Mutating a minibinder against a putative nickel-responsive regulator

The target is a putative nickel-responsive regulator, possibly one domain of it: MKSGSFGRRPGGIVKKRQTTSNSRGIVQRFGVSMEPALLRRFDALIARKGYATRSEALRDMVRAALAEEALTDERAEVVVTIVLVYDHHLRNLTARLTQHQHDALDLITATLHVHLDEHRCLEVLVARGRYGRVRRFADSLISMKGVQHGDVMVTTLG

The starting binder is: MNVIDLIVFALEQMGYEVEVIIEKIPESEDEEYYLVTIKAYKEGEPPIELKFIRSKDFEEKLAKNGRVEFETLNGNKVELTLHKELN

The two are predicted to dock like this:
């Protein structure tokens, strides 16, 4: 059965710190830092889903993300909606966001800006093009330091 | 497609539950005006409320200029720009 489901999962802010594990290909350990409020919500979510440990939940989330990416044709024409939340007072961030968008202006079909409050700007970008290029563009924005929330939804035009 | 749909979609992607309330303003004689209220709720986050007045000329400006700007009644600045022709 082919599933059209994709990137509905929230990205969250995860900083990886690799820790060395002894295992010969069984498991490796690494450290994860999260804001306390996000961690509380994560713990509540995984408890509702029936996971016994954070590691079990994370492995399943990682497997799902990798499987979804592997199913996506890099050449397929797609429409992508990118949702960003950031503090517009961070001038270096806003300049970098603007520069990345200008470098990909041929992909962007619409831009929505909403000042949600003094410290949060919601930005929605609609982009269209080959998935590989659009995905790299979206990822470059979402992973930028200072982006408080980043998410992507892919819609295939068929 | 339009500003309301994009805002609702984005808030839902952030995990908010969104309610949209649209009320016609009865005292407008020359043009129909609507009060749009978008309310969004998410556990652990402050609620979001965007309230603004929408008219038919809003869509005309977007179609002609590819851009529309406005400010909600509670002070949120909103800007939508269409970068590519859809035809």
């Amino acid at each position: 059965m082919k599933s059209g489901s994709f990137g509905r999962r929230p990205g969250g802010i995860v900083k990886k710190r690799q820790t060395t594990s002894n295992s010969r290909g069984i498991v490796q350990r690494f450290g994860v830092s999260m804001e306390p409020a996000l961690l509380r919500r994560f713990d509540a979510l995984i408890a509702r889903k029936g996971y016994a440990t954070r590691s079990e939940a994370l492995r399943d989330m990682v497997r799902a993300a990798l499987a979804e990416e592997a199913l996506t044709d890099e050449r397929a024409e797609v429409v992508v909606t990118i949702v960003l939340v950031y503090d517009h007072h961070l001038r270096n961030l806003t300049a970098r966001l603007t520069q990345h968008q200008h470098d990909a202006l041929d992909l962007i079909t619409a831009t929505l800006h909403v000042h949600l409050d003094e410290h949060r700007c919601l930005e929605v970008l609609v982009a269209r093009g080959r998935y590989g290029r659009v995905r790299r563009f979206a990822d470059s924005l979402i992973s930028m330091k200072g982006v408080q929330h980043g998410d992507v939804m892919v819609t295939t035009l068929g | 497609m339009n500003v309301i749909d994009l805002i609702v979609f984005a808030l839902e992607q952030m995990g908010y539950e969104v309610e949209v309330i649209i009320e016609k303003i009865p005292e407008s004689e020359d043009e129909e005006y609507y009060l749009v209220t978008i309310k969004a709720y998410k556990e652990g986050e402050p609620p979001i409320e965007l309230k603004f007045i929408r008219s038919k000329d809003f869509e005309e400006k977007l179609a002609k200029n590819g851009r529309v700007e406005f400010e909600t009644l509670n002070g949120n600045k909103v800007e939508l720009t269409l970068h590519k022709e859809l035809n």

Structures and outcomes here are computed rather than measured, with every verdict on binding drawn from scoring a predicted interface.

Problem: What does L6V do in the binder's first helix?

Solution: The modelled interface deteriorates. Leu6 only grazes target Leu112 and Val126, while the shorter Val6 rests against Leu112 and Val124. These contacts do not explain the decline. The starting design remains the parent, the best design so far.

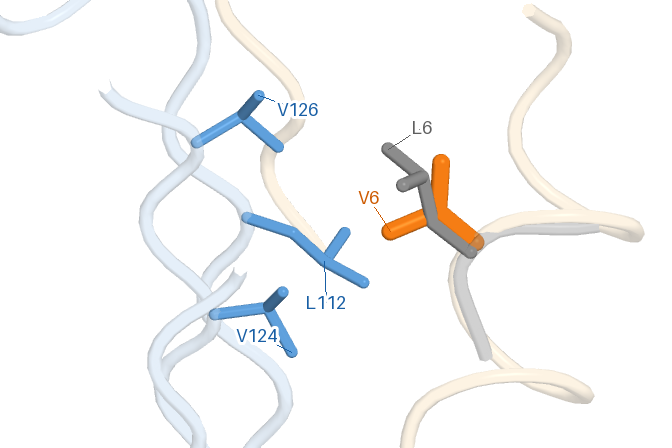
L6V near target Leu112, Val124 and Val126, with the old side chain gray, the new one orange and target residues blue. Only one of the repeated predictions is pictured each time, with dashes for its possible hydrogen bonds; the description keeps to bonds found in a majority of the models.

Problem: How does E45W/L80V fare, changing a binder loop and the fifth strand?

Solution: It is far inferior by the score, and the parent stays. Leu80 lies against target Leu112, but Val80 only brushes Thr111 and Leu112. Residue 45 hardly reaches target Arg120 either way. Lost hydrophobic packing at 80 is a plausible cause, though neither mutation is tested alone.

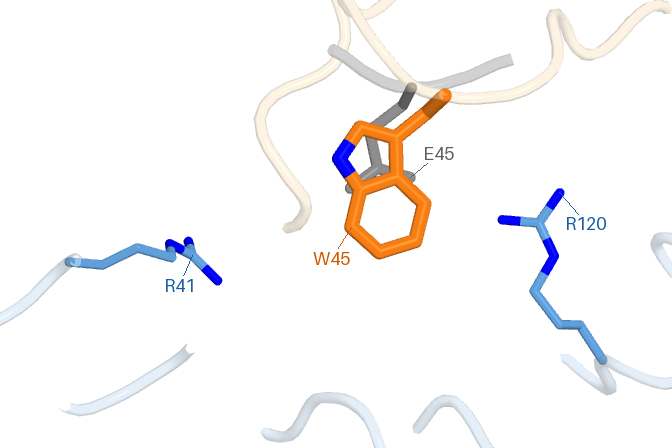
E45W with target Arg41 and Arg120.

Problem: What follows from F9E/E45L/V78A, in the first helix, a loop and the fifth strand?

Solution: The modelled interface deteriorates sharply, so the variant is dropped. Glu9 keeps Phe9's contact with target Met153 but loses Thr81, and Leu45 has no lasting contact. Ala78 still meets target Val114, with less nonpolar surface than valine offers. Either that or the charge beside Met153 could be costly.

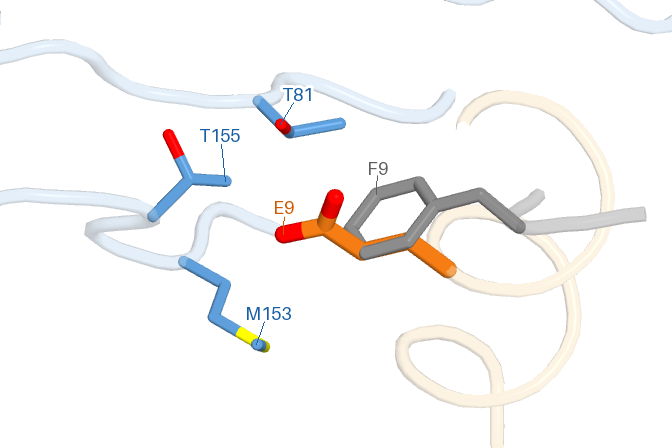
F9E with target Thr81, Met153 and Thr155.

Problem: What about isoleucine in both the first helix and third strand, F9I/L50I?

Solution: This variant scores below the parent and is set aside. Ile9 loses target Met153 and only skims Thr81. Ile50 grazes target Val114 and Leu116, where Leu50 sat firmly against Val114. Binder Lys84 also loses a hydrogen bond to target Asp106. Isoleucine branches nearer the backbone than leucine, which may spoil the fit at 50.

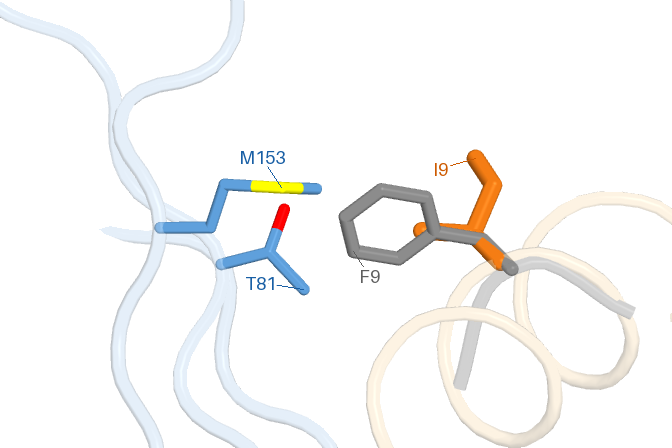
F9I with target Thr81 and Met153.

Problem: How does the first helix respond to A10L?

Solution: The modelled interface worsens, leaving the parent in place. Ala10 sits against target Val83 and Leu122, whereas Leu10 meets Leu112 and Val124. The binder shifts, pulling its Phe9 off target Thr81 and Met153. Leucine seems too bulky for the helix to keep its seat.

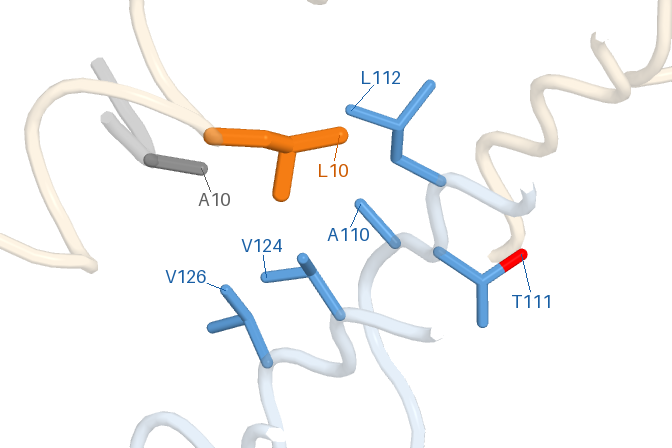
A10L with target Ala110, Thr111, Leu112, Val124 and Val126, the old binder overlaid on the new pose.

Problem: What happens with L80F in the fifth strand?

Solution: The modelled interface improves, and this variant becomes the parent. Phe80 keeps leucine's contact with target Leu112 and adds Ala110. The broad ring probably covers more of this hydrophobic patch, consistent with the poor showing of the variant carrying Val80.

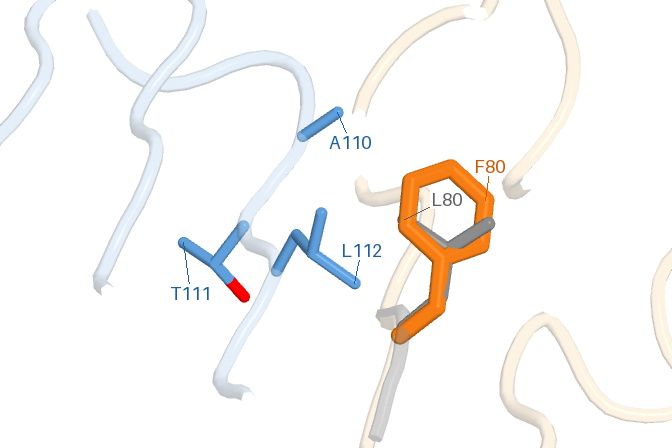
L80F with target Ala110, Thr111 and Leu112.

Problem: How does F9N/Q13R, on the first helix, compare?

Solution: It is about level by the score, so the parent stays. Asn9 gives up Phe9's contacts with target Thr81 and Met153. Arg13 loses Gln13's contact with target Val83, keeps Met153 and forms a salt bridge with Asp151. Gains and losses may cancel, or the ring at 9 may matter little.

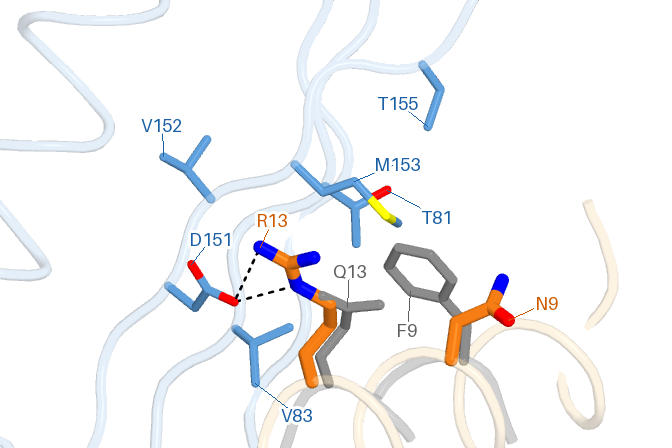
Q13R and F9N with target Thr81, Val83, Asp151, Val152, Met153 and Thr155.

Problem: What comes of Q13M/S55D, in the first helix and a loop?

Solution: The variant is superior by the score, and both mutations carry forward. Gln13 touches target Val83 and Met153, while Met13 also reaches Thr81, Asp151 and Val152. Residue 55 has no persistent target contact in either form. Flexible, nonpolar methionine spreading over the sheet is the likelier cause, though it is not isolated.

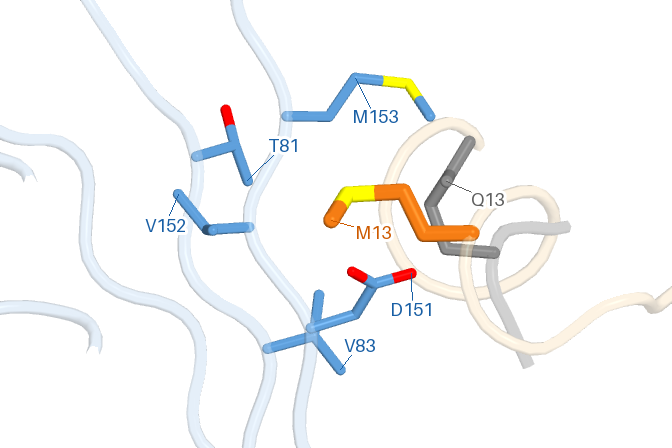
Q13M with target Thr81, Val83, Asp151, Val152 and Met153.

Problem: What does L50F/N76D/V78M do to the third and fifth strands?

Solution: The score falls steeply, and the parent is kept. The larger Phe50 and Met78 still touch target Val114. Asp76, however, loses Asn76's hydrogen bonds to the backbone of target His115 and Leu116, and binder Ile48 leaves Leu116. Aspartate's side chain cannot donate hydrogen bonds, which may matter here, as may crowding around Val114.

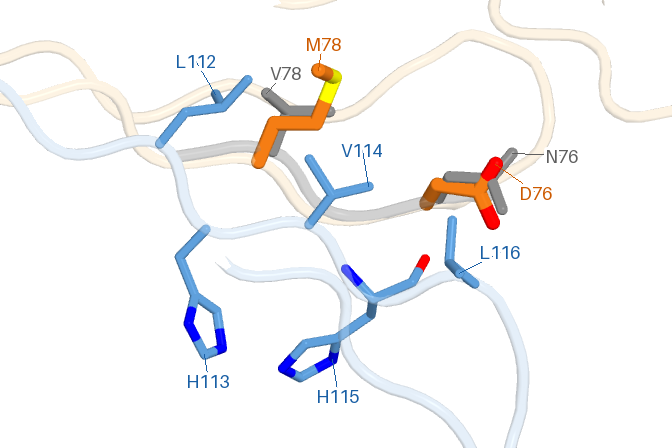
V78M and N76D with target Leu112, His113, Val114, His115 and Leu116.

Problem: Where does F9K/A10G/H83Y lead, changing the first helix and the loop after the fifth strand?

Solution: The modelled interface improves, and all three mutations enter the parent. Tyr83 keeps histidine's backbone pairing with target Thr109 and trades Ala110 for Leu105. Lys9 retains only target Thr81 among Phe9's partners, and Gly10 makes just glancing contacts. Binder Leu11 now reaches target Leu122, and binder Met14 reaches Leu116. Glycine may let the helix settle differently while tyrosine extends the packing, but the credit cannot be divided.

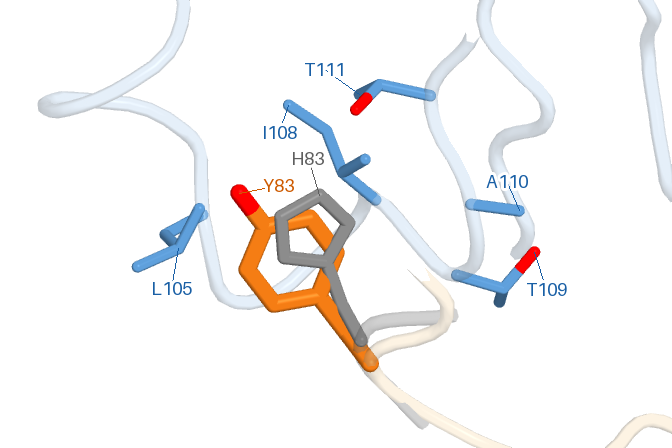
H83Y with target Leu105, Ile108, Thr109, Ala110 and Thr111.

Problem: How does I7Y/M14V/Y83T fare in those same two regions?

Solution: It is far inferior by the score and is discarded. Tyr7 adds target Val114 and Leu122 to Ile7's contact with Leu112. Val14 keeps target Val85 but swaps Met14's Leu116 and Leu122 for Val83 and His149. Thr83 loses tyrosine's packing against target Leu105, Ile108 and Thr109, and its backbone bonds to Thr111 instead. The shorter side chains may cost more than Tyr7 supplies.

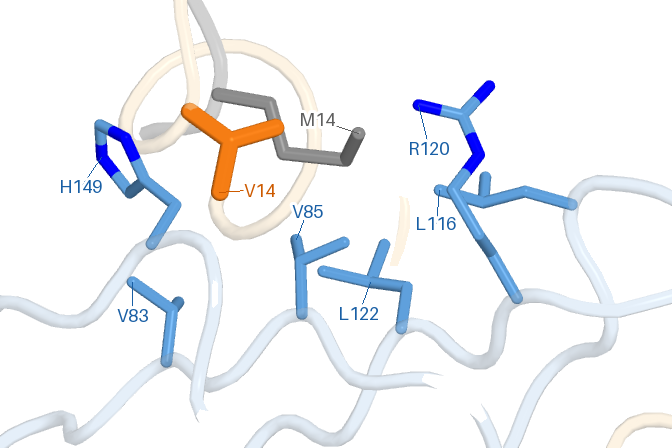
M14V with target Val83, Val85, Leu116, Arg120, Leu122 and His149.

Problem: What is the effect of V78F/E79Q/L86Y, in the fifth strand and the following loop?

Solution: The modelled interface deteriorates, and the parent stands. Phe78 keeps target Val114 and adds Leu112, and Gln79 preserves the backbone bond to target His113. Tyr86 loses Leu86's contacts with target Val79 and Thr109. The ring at 78 may be too large, but the contacts do not settle the cause.

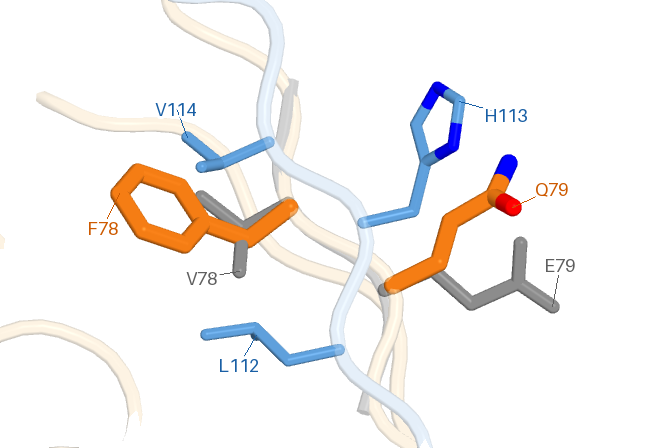
V78F and E79Q with target Leu112, His113 and Val114.

Problem: What does N76H/L86R change in that strand and loop?

Solution: The score hardly moves, so neither mutation is kept. His76 preserves asparagine's hydrogen bonds to the backbone of target His115 and Leu116. Arg86 leaves target Val79 and Thr109, instead touching Asp106 and bonding to the Leu105 backbone. Histidine appears to be a workable substitute at 76.

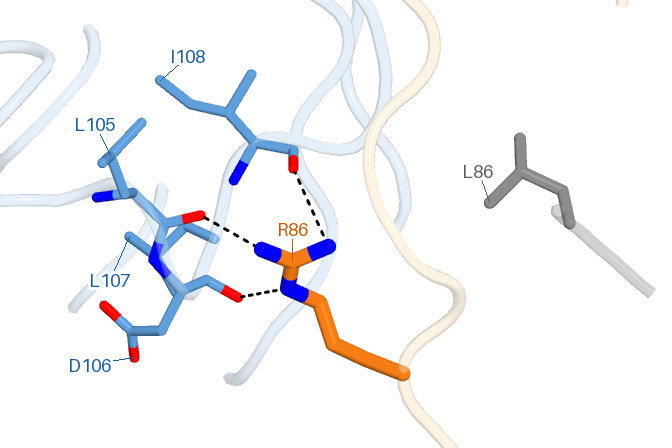
L86R with target Leu105, Asp106, Leu107 and Ile108, the old binder overlaid on the new pose.

Problem: How does I48L/T81D/L86A compare, across the third strand, fifth strand and terminal loop?

Solution: The modelled interface holds about steady, and the parent remains. Leu48 has a looser hold on target Leu116 than Ile48, and Ala86 loses leucine's contacts. Asp81 keeps the bond to target Thr111, which uses backbone atoms and so plausibly tolerates a new side chain. Leu86 looks dispensable, making it a weaker suspect in V78F/E79Q/L86Y.

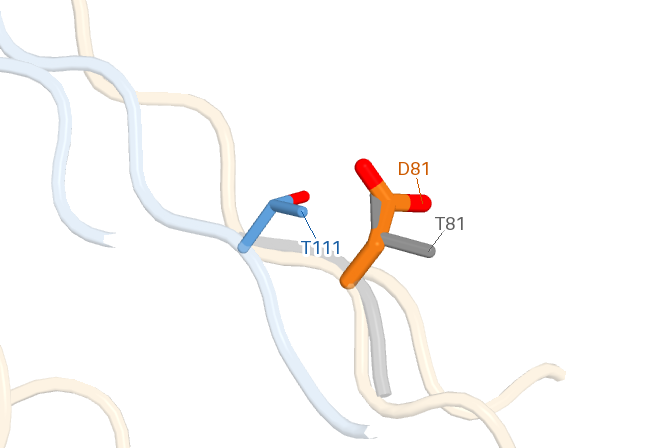
T81D with target Thr111.

Problem: What results from P26A/N76Q, in a loop and the fifth strand?

Solution: The variant roughly ties with the parent, which stays. Residue 26 has no stable target contact before or after. Gln76 lies against target His115 and Leu116 without asparagine's hydrogen bonds. Those bonds therefore seem replaceable, and their loss alone probably does not explain the variant carrying Asp76.

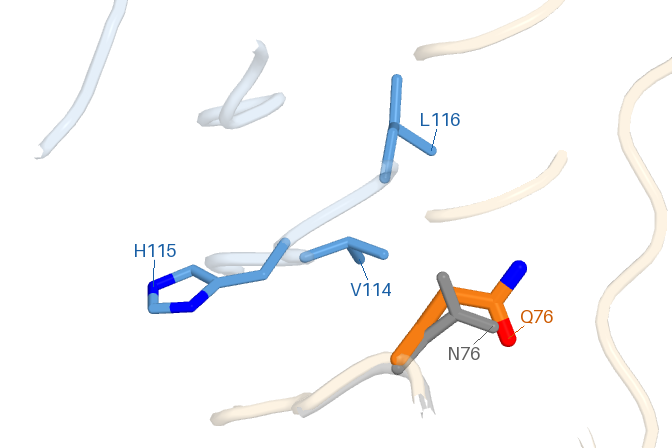
N76Q with target Val114, His115 and Leu116.

Problem: What about M1Q/K9S/N76H, at the N-terminus, first helix and fifth strand?

Solution: By the score, little changes, and the parent is retained. Met1 grazes target Val126, whereas Gln1 rests on Ala110. Ser9 loosens lysine's contact with target Thr81, and His76 keeps the hydrogen bond to target Leu116 but not His115. A large side chain at 9 appears unnecessary in this parent.

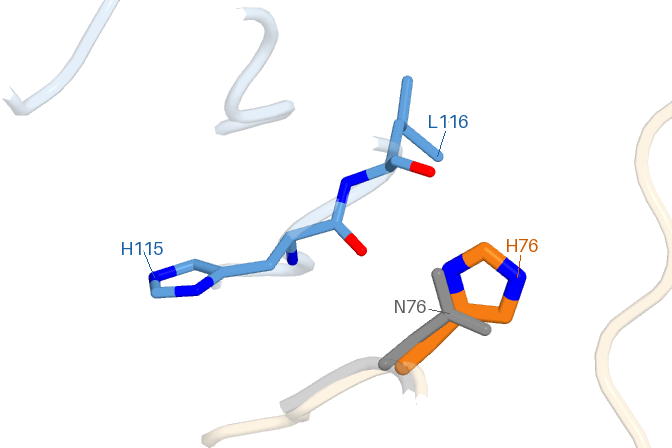
N76H with target His115 and Leu116.

The best design carries F9K/A10G/Q13M/S55D/L80F/H83Y. Its interface is confidently predicted and far superior to the start by the score.

Its sequence is: MNVIDLIVKGLEMMGYEVEVIIEKIPESEDEEYYLVTIKAYKEGEPPIELKFIRDKDFEEKLAKNGRVEFETLNGNKVEFTLYKELN

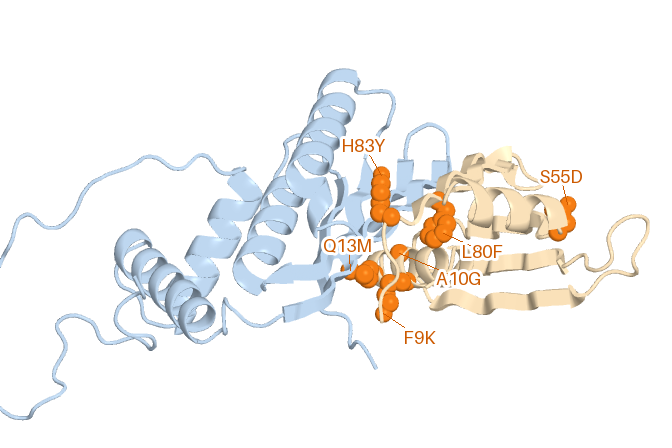
The final complex, with the target pale blue, the binder pale orange and side chains that differ from the start as orange spheres.

For this target, the predictions favor a binder that pairs backbones with an exposed strand and covers the neighbouring hydrophobic surface. Binder Lys77, Glu79, Thr81 and Tyr83 pair with target His115, His113, Thr111 and Thr109, respectively. Phenylalanine at binder position 80, against target Leu112, is the best-supported gain. Methionine at 13, over target Val83 and Met153, and tyrosine at 83, near Leu105 and Ile108, are favored too, though only in combination with other mutations.

The models also favor a small residue at binder position 10, leucine at 6 and an uncharged polar residue at 76, while 9 and 86 accept varied side chains. Valine at 6 and leucine at 10 are best avoided. More tentatively, so are shorter side chains at 14, 80 and 83, acids at 9 and 76, and replacing binder Leu50 or Val78 where they meet target Val114.